Researcher: The target is a bacterial protein containing an HpcH/HpaI aldolase/citrate lyase domain, and the binder is a nanobody.

Target sequence: MKINNLEKFLSKTASGKSAAGIVVTSHDAAISELAADCGFDFVWLDMEHSPLTIVDAMHHMTALRGTGCAPFVRVAWNLPYLLKPVLDLAPAAVIVPMVNNACEAEAAVRACRYPADGGERGFAVRRANGYDRDSLDIYLEASRREPLVIVQIEHREAVRNIDEILRVEGLGGICIGPCDLSSSYGKTGRFDDPEVAGAIDRVRERTLEAGILLGGFCAGAFWQNRFMNWKALCTDSGLLASAARRLLQTHLNHAYAQ

Starting nanobody: QVQLVESGGGLVQPRGSLRLSCAASGFTLSNFEASWYRQAPGKEREMVSTIGRNGKLINYSDSVKGRFTISRDNAKNTVYLHMNSLKPEDTAVYYCNAWNPVKNPWGQGTQVTVSS

Here is the predicted structure of the unmutated complex.
Amino acid sequence: MKINNLEKFLSKTASGKSAAGIVVTSHDAAISELAADCGFDFVWLDMEHSPLTIVDAMHHMTALRGTGCAPFVRVAWNLPYLLKPVLDLAPAAVIVPMVNNACEAEAAVRACRYPADGGERGFAVRRANGYDRDSLDIYLEASRREPLVIVQIEHREAVRNIDEILRVEGLGGICIGPCDLSSSYGKTGRFDDPEVAGAIDRVRERTLEAGILLGGFCAGAFWQNRFMNWKALCTDSGLLASAARRLLQTHLNHAYAQ
Amino acid sequence: QVQLVESGGGLVQPRGSLRLSCAASGFTLSNFEASWYRQAPGKEREMVSTIGRNGKLINYSDSVKGRFTISRDNAKNTVYLHMNSLKPEDTAVYYCNAWNPVKNPWGQGTQVTVSS
Repeated sequence: MKINNLEKFLSKTASGKSAAGIVVTSHDAAISELAADCGFDFVWLDMEHSPLTIVDAMHHMTALRGTGCAPFVRVAWNLPYLLKPVLDLAPAAVIVPMVNNACEAEAAVRACRYPADGGERGFAVRRANGYDRDSLDIYLEASRREPLVIVQIEHREAVRNIDEILRVEGLGGICIGPCDLSSSYGKTGRFDDPEVAGAIDRVRERTLEAGILLGGFCAGAFWQNRFMNWKALCTDSGLLASAARRLLQTHLNHAYAQ
Repeated sequence: QVQLVESGGGLVQPRGSLRLSCAASGFTLSNFEASWYRQAPGKEREMVSTIGRNGKLINYSDSVKGRFTISRDNAKNTVYLHMNSLKPEDTAVYYCNAWNPVKNPWGQGTQVTVSS
């Protein structure tokens, strides 16, 4: 839909290029406008590991309208009541954490689709249908494929079940959660460990073969030679903190050395 | 090379039947939702039918429900549209589409003409 910029996002990924995004944890919707102006292809509005509310998410999506930058929303858990109010905002994608098997992936998809498409989503006249601007037929056609339902692979159990997860009808994408994934092997943050790297690469290969969008949080050198359809490169807070520390250290070095 | 090729169109009398085929090459159709669309002269392209990757989720437009049947044969990399009880208003160019989040190829179309 035009309201969520998903078409522009999919056009970039269809060209074989990796879409670049930023994780947003600030309530200030100006951060999303800034991300769009910087040329990011998507923002990852994180309602799992931040104080973001549904109202904050709405303001961020409003700031992105017409910019070409797509709003992804990560919900706190795989629960229909957490998805419901987000869906009415018309995000480009939802990211559902800690999906370990086909049953859980199917539940996430059912929560995001209307009954005509095998789902349990309820209809209301809200932002997603343009407050009744769009005819019902046009809106329902668009809603068959939107939002993209992205599930996180962040536990060794999900890696074991990856093929059954990827066969779930209506699944739009896979998001690798590398920190939690490595922790499930007892090797937190050791992405180069052969067991952890092997698990990541197996998920990557199977996902790309299945025609499912592959992405995740991809900071650092480990990801440089690993193709992903989409990559979140940083967090807003992490980027600010890193730049602020460098700026301060540069000042202190000059002030102290003189 | 990703390609979809429709066949089976033609001229048919009212209440007649046709079977359209859509053969995929250069990719595995089993990873895609498959659809038939049609476009009559001077009209917008409209969805006719969709079939999910597994063949379990099937949708029809109200105008063709009960008359048309979509099916897929993943081993043959092909999707079909069986059209029965054809009406003059079914006259259009019929397009095959395959969709997943990564690729969205379209066929060139096949003409179906229903004339009295």

Where does it sit?

Modeller: Across helices and loops, where a charged patch, including the target's R144, R145 and E169, adjoins a less polar stretch around its G211 and L213. Numbering is sequential along each chain. The structures and binding effects are all predictions and may be mistaken. Each candidate is compared with the reference, the best design so far.

Researcher: What does T50S do in the nanobody's CDR2?

Modeller: It scores level with the reference and is not kept. Threonine rests against the target's R144, while serine hydrogen-bonds to it, apparently an even trade.

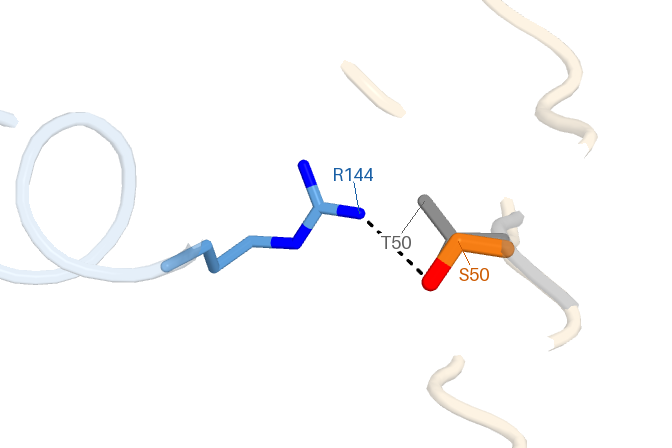
T50S beside the target's R144, with the old side chain gray, the new one orange and target residues blue. Throughout, dashed lines are the polar contacts of just the one model drawn; the text follows the consensus of the predictions, so the two can differ.

Researcher: And N100F, in CDR3?

Modeller: Predicted affinity decreases sharply. Asparagine lies against the target's G211 and hydrogen-bonds to its backbone, whereas the mutant has no reliable placement. A phenyl ring cannot make that bond and may be too bulky here.

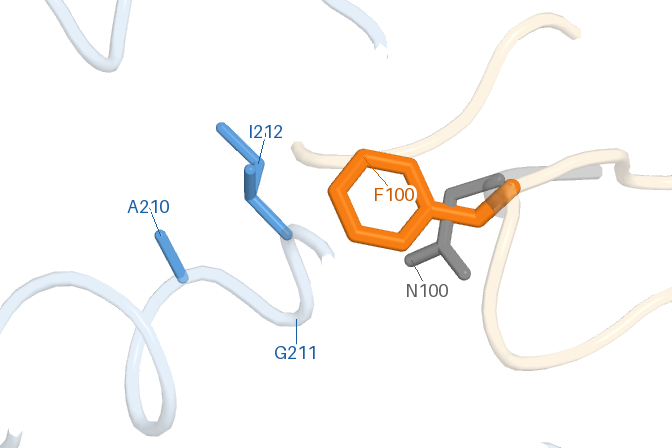
N100F with the target's A210, G211 and I212.

Researcher: What about P101I, next door?

Modeller: It underperforms in silico. Proline nestles against the target's L148, G172 and L213. Isoleucine trades G172 for L10 and I212, and the nanobody's V102 loses L213. Proline's rigid ring may hold the loop in a useful shape.

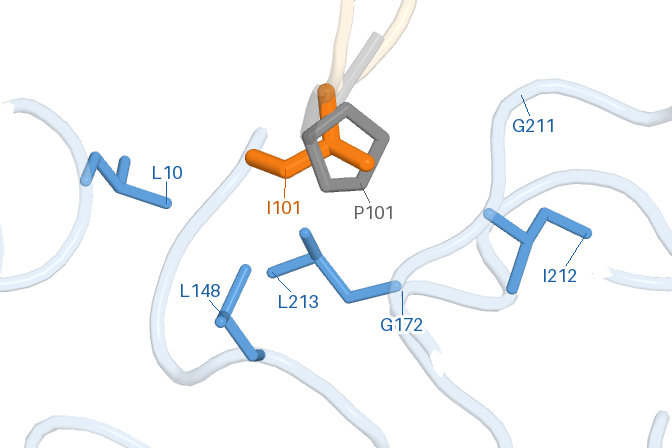
P101I among target residues including L10, L148, G172 and L213.

Researcher: How does G52V fare in CDR2?

Modeller: Predicted affinity is essentially unchanged, so glycine stays. Valine presses against the target's E169, which glycine only grazes, and the nanobody's R53 gains a salt bridge to that glutamate. Its P101 loses the target's L148, perhaps offsetting the gain.

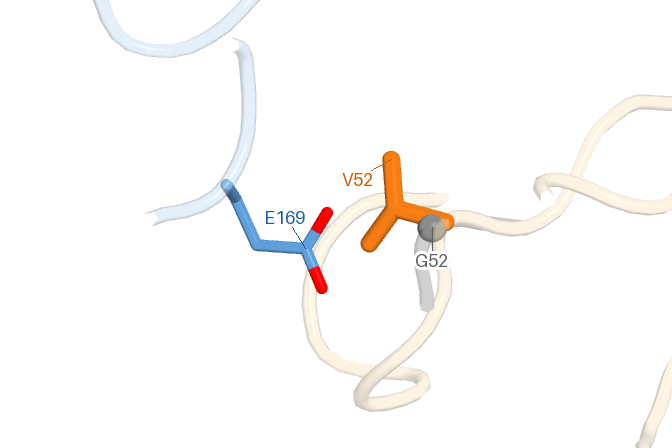
G52V beside the target's E169.

Researcher: And V102Q in CDR3?

Modeller: This candidate scores above the reference and replaces it. Valine touches the target's G211 and L213, and glutamine keeps only G211. Over in CDR2, the backbones of G55, K56 and L57 gain hydrogen bonds to the target's E169, while R53 loses its own. The benefit may come from how the whole nanobody settles.

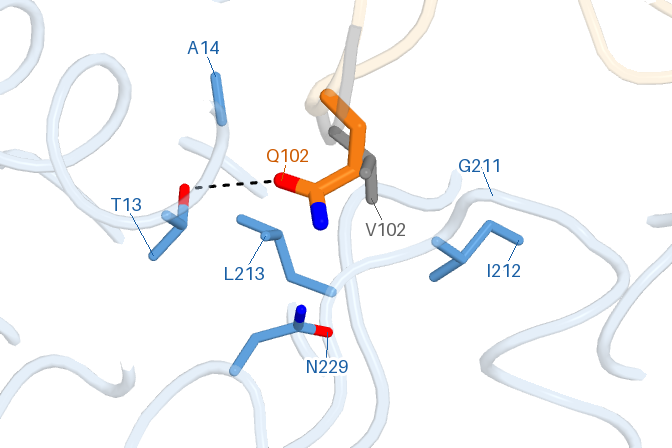
V102Q with target residues including G211, I212 and L213.

Researcher: Suppose we combine K56R and L57N in CDR2 with Q102V and N104D in CDR3?

Modeller: That is expected to hurt badly. Positions 56 and 57 lose their backbone bonds to the target's E169, and 56 also loses its salt bridge to the target's E106. Valine regains the target's L213, while aspartate makes no lasting contact. The weakened CDR2 grip is a plausible cause, but no mutation can be singled out.

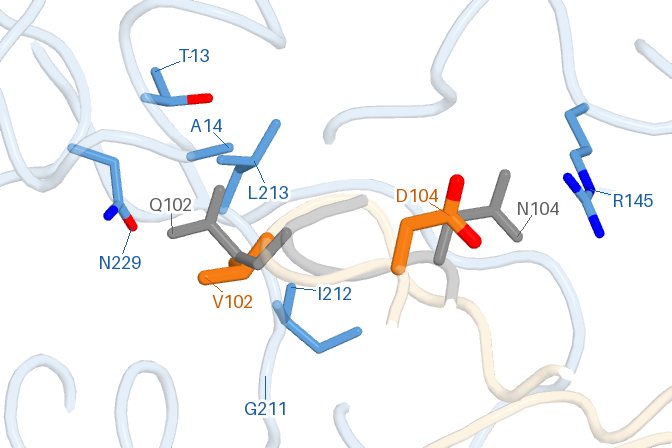
Q102V and N104D with target residues including R145, G211 and L213.

Researcher: What about E33G in CDR1, together with R53K, L57N and Q102V?

Modeller: The candidate scores far below the reference. Its placement is too uncertain to read contacts from. Glycine removes the charge that pairs with the target's R144 and R145, a likely cost, though the other mutations cloud the picture.

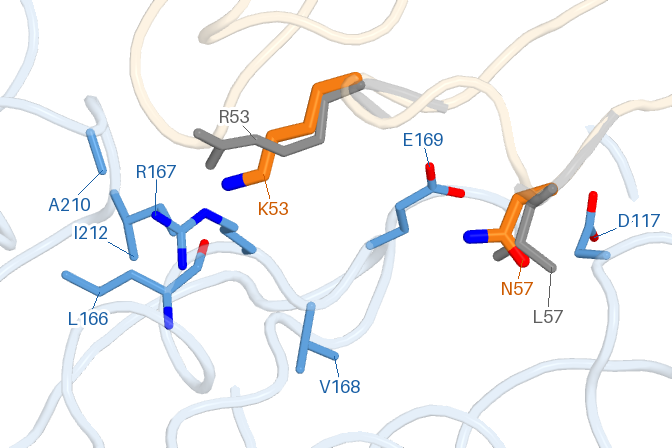
R53K and L57N laid onto the reference pose, near target residues including D117, L166 and E169.

Researcher: And N104L by itself?

Modeller: Predicted affinity decreases steeply. Both side chains merely brush the target's R145. Elsewhere, the nanobody's N97 loses a hydrogen bond to that arginine, but other bonds appear, so the contacts do not explain a drop this large.

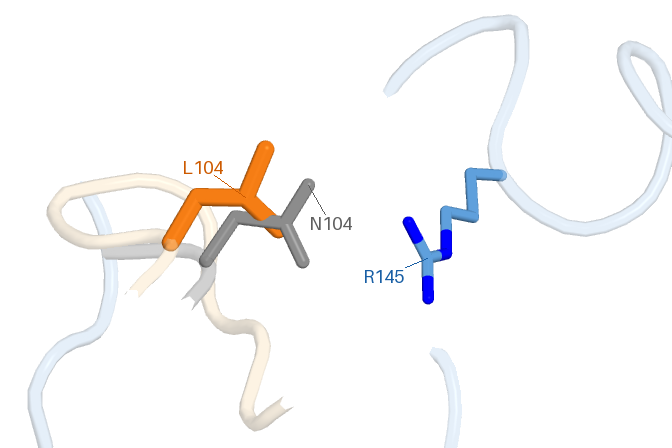
N104L near the target's R145.

Researcher: How does P101I behave now that Q102 is present?

Modeller: It underperforms in silico by a wide margin. Isoleucine keeps the target's G172 and L213 and adds L148, but the nanobody's Y37, N54 and G55 lose hydrogen bonds to the target's E141, R167 and E169, respectively. Extra hydrophobic contact seems to come at the expense of the wider fit.

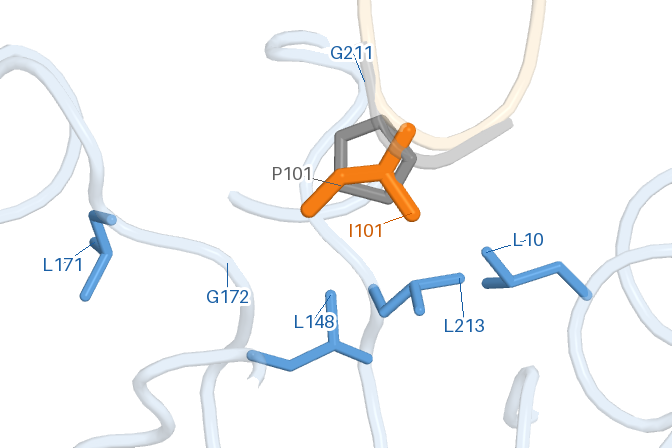
P101I among target residues including L148, G172 and L213.

Researcher: What does R53K do alone?

Modeller: It outperforms the reference in silico and takes its place. Lysine keeps arginine's hydrogen bond to the backbone of the target's L166 and also lies along its R167 and E169. The nanobody's S30, N31 and N54 gain hydrogen bonds to that R167, so the slimmer side chain may let its neighbours close in. This mutation was also in a poorly scoring combination, which shows how little a group reveals about each member.

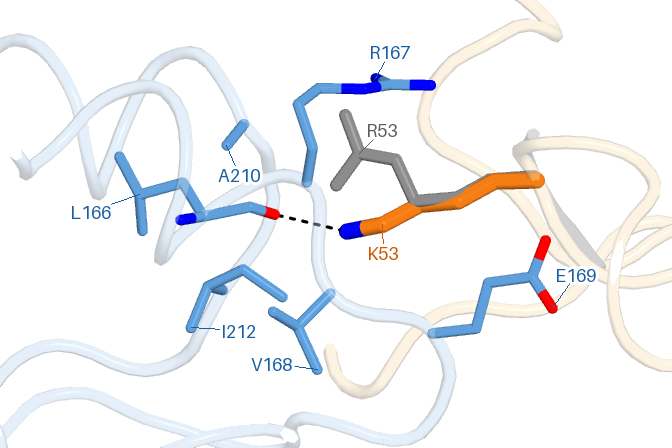
R53K with target residues including L166, R167 and E169.

Researcher: And G55P, in the same loop?

Modeller: That is expected to hurt. Glycine's backbone hydrogen-bonds to the target's E169, while proline has no amide hydrogen to offer and makes no stable contact. The nanobody's S30 and N31 also lose their bonds to the target's R167, suggesting that the disturbance spreads.

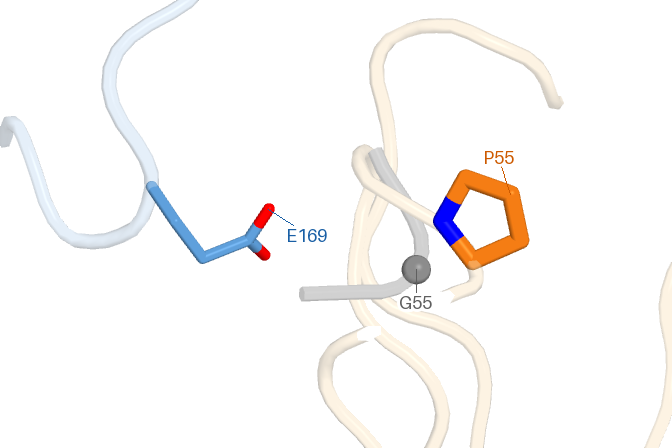
G55P beside the target's E169.

Researcher: What about S30R in CDR1?

Modeller: It scores about the same, and the reference stands. Arginine keeps the backbone bond to the target's R167 and adds side-chain contact, but brings like charges together. The salt bridge from the nanobody's K56 to the target's E106 also disappears, so gains and losses may cancel.

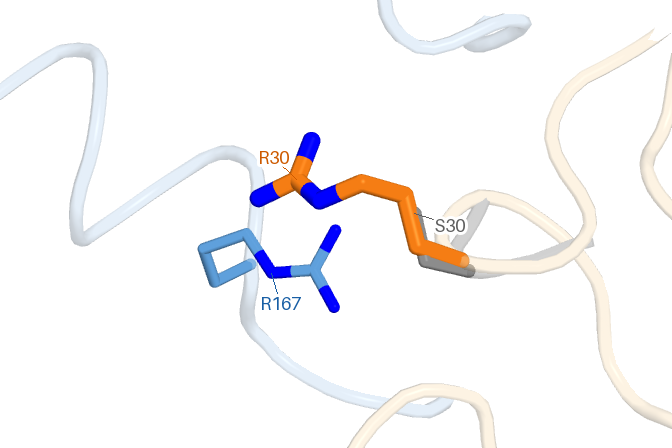
S30R beside the target's R167.

Researcher: How do S30A, E33K, N97D and P101A fare together?

Modeller: Predicted affinity decreases greatly. No dependable binding position emerges. E33K puts a positive charge where the target presents R144 and R145, making repulsion a reasonable suspect, but the proline is gone too and the effects cannot be separated.

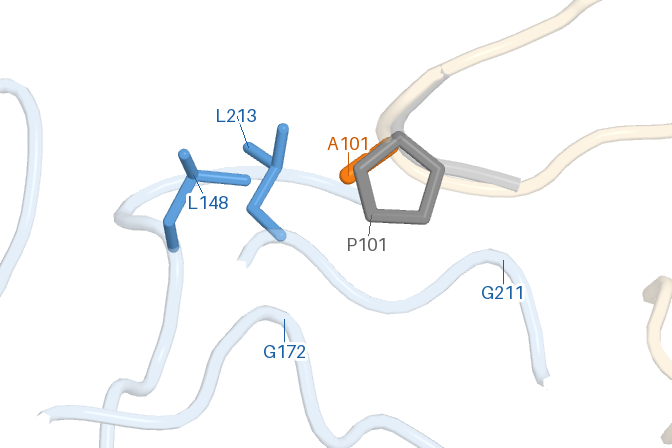
P101A with the target's L148, G172, G211 and L213.

Researcher: And N31S, E33D, K53Y and G55A?

Modeller: This set also scores far below the reference. Again the placement is uncertain. Aspartate keeps the negative charge but may not reach the target's arginines, and tyrosine may crowd the space beside its L166 and R167. Neither idea is tested separately.

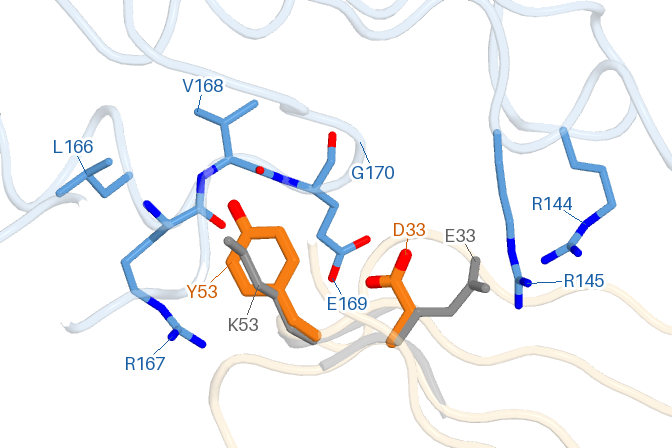
K53Y and E33D laid onto the reference pose, near target residues including R144, R145 and R167.

Researcher: What does N59K do in CDR2?

Modeller: It is expected to make little difference and is not adopted. Asparagine hydrogen-bonds to the target's D117 and A116 backbone. Lysine replaces those bonds with a salt bridge to D117, but sits near the target's positive R144, which may blunt the benefit.

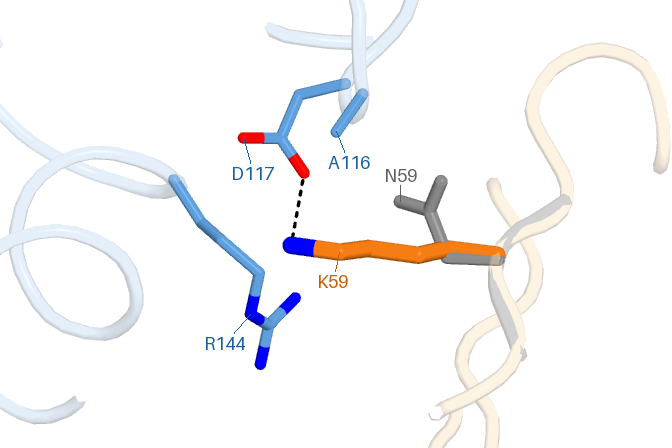
N59K with the target's A116, D117 and R144.

Researcher: What about S30P, E33Q, G52R and N54L?

Modeller: Together they underperform heavily in silico. Arginine gains a salt bridge to the target's D117, but glutamine gives up those to its R144 and R145. Proline and leucine both lose hydrogen bonds to its R167. The lost polar contacts probably outweigh the gain, though their shares are unknown.

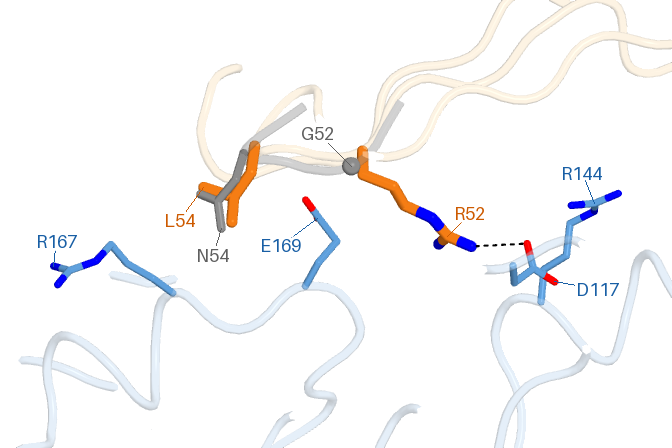
N54L and G52R with the target's D117, R144, R167 and E169.

Researcher: And S30R, T50S, L57V and N59K?

Modeller: Predicted affinity increases, and this candidate becomes the reference. Valine keeps leucine's backbone bond to the target's E169, while its side chain rests against the target's D117 and G118 instead. R30 lies along the target's R167, S50 hydrogen-bonds to its R144, and K59 pairs with its D117, now without the close approach to R144. Those three mutations were each neutral alone, and L57V has no separate test, so the credit belongs to the combination.

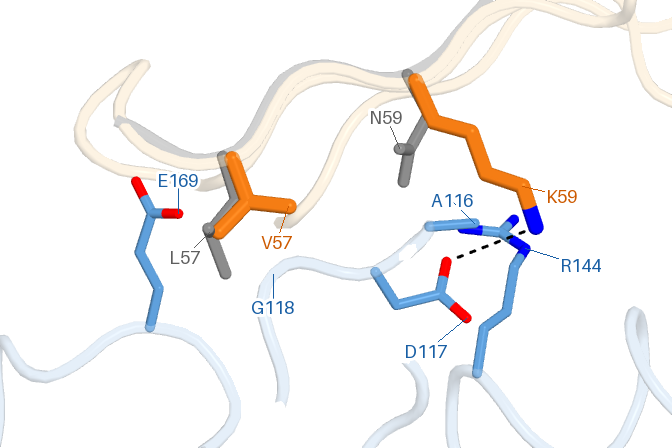
L57V and N59K with target residues including D117, G118 and E169.

Researcher: Which design comes out best overall?

Modeller: That one, carrying S30R, T50S, R53K, L57V, N59K and V102Q. It scores far above the start, and its interface is predicted with confidence.

Final nanobody: QVQLVESGGGLVQPRGSLRLSCAASGFTLRNFEASWYRQAPGKEREMVSSIGKNGKVIKYSDSVKGRFTISRDNAKNTVYLHMNSLKPEDTAVYYCNAWNPQKNPWGQGTQVTVSS

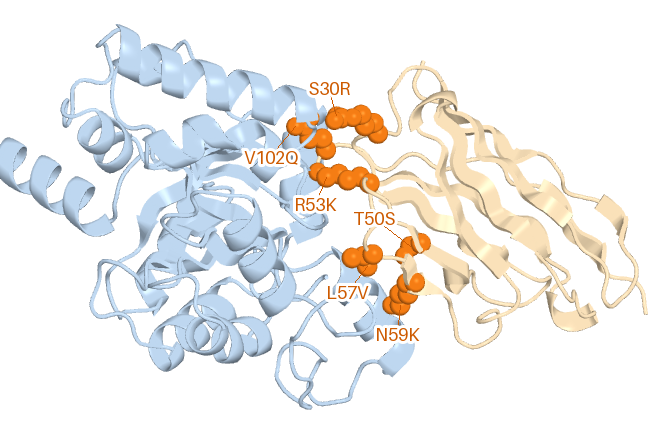
The final complex, with the target pale blue, the nanobody pale orange and side chains that differ from the start as orange spheres.

Researcher: So what does this target want from a binder?

Modeller: The predictions favor glutamate at nanobody position 33, facing the target's R144 and R145, with polar support from S35, Y37, S50 and N97. Every candidate replacing E33 scores far lower, though each also carries other mutations.

They favor a CDR2 whose backbone, from N54 to V57, hydrogen-bonds to the target's E169, with glycine at 55 and lysine rather than arginine at 53. The nanobody's N31 and N54 offer polar side chains to the target's R167, while K56 and K59 pair with its E106 and D117.

In CDR3, they favor a small polar N100, a rigid P101 against the target's G172 and L213, and glutamine over valine at 102. The substitutions they argue against are phenylalanine at 100, isoleucine at 101, leucine at 104 and proline at 55. Overall, the target appears to reward matched charges and well-placed backbone bonds more than added hydrophobic bulk.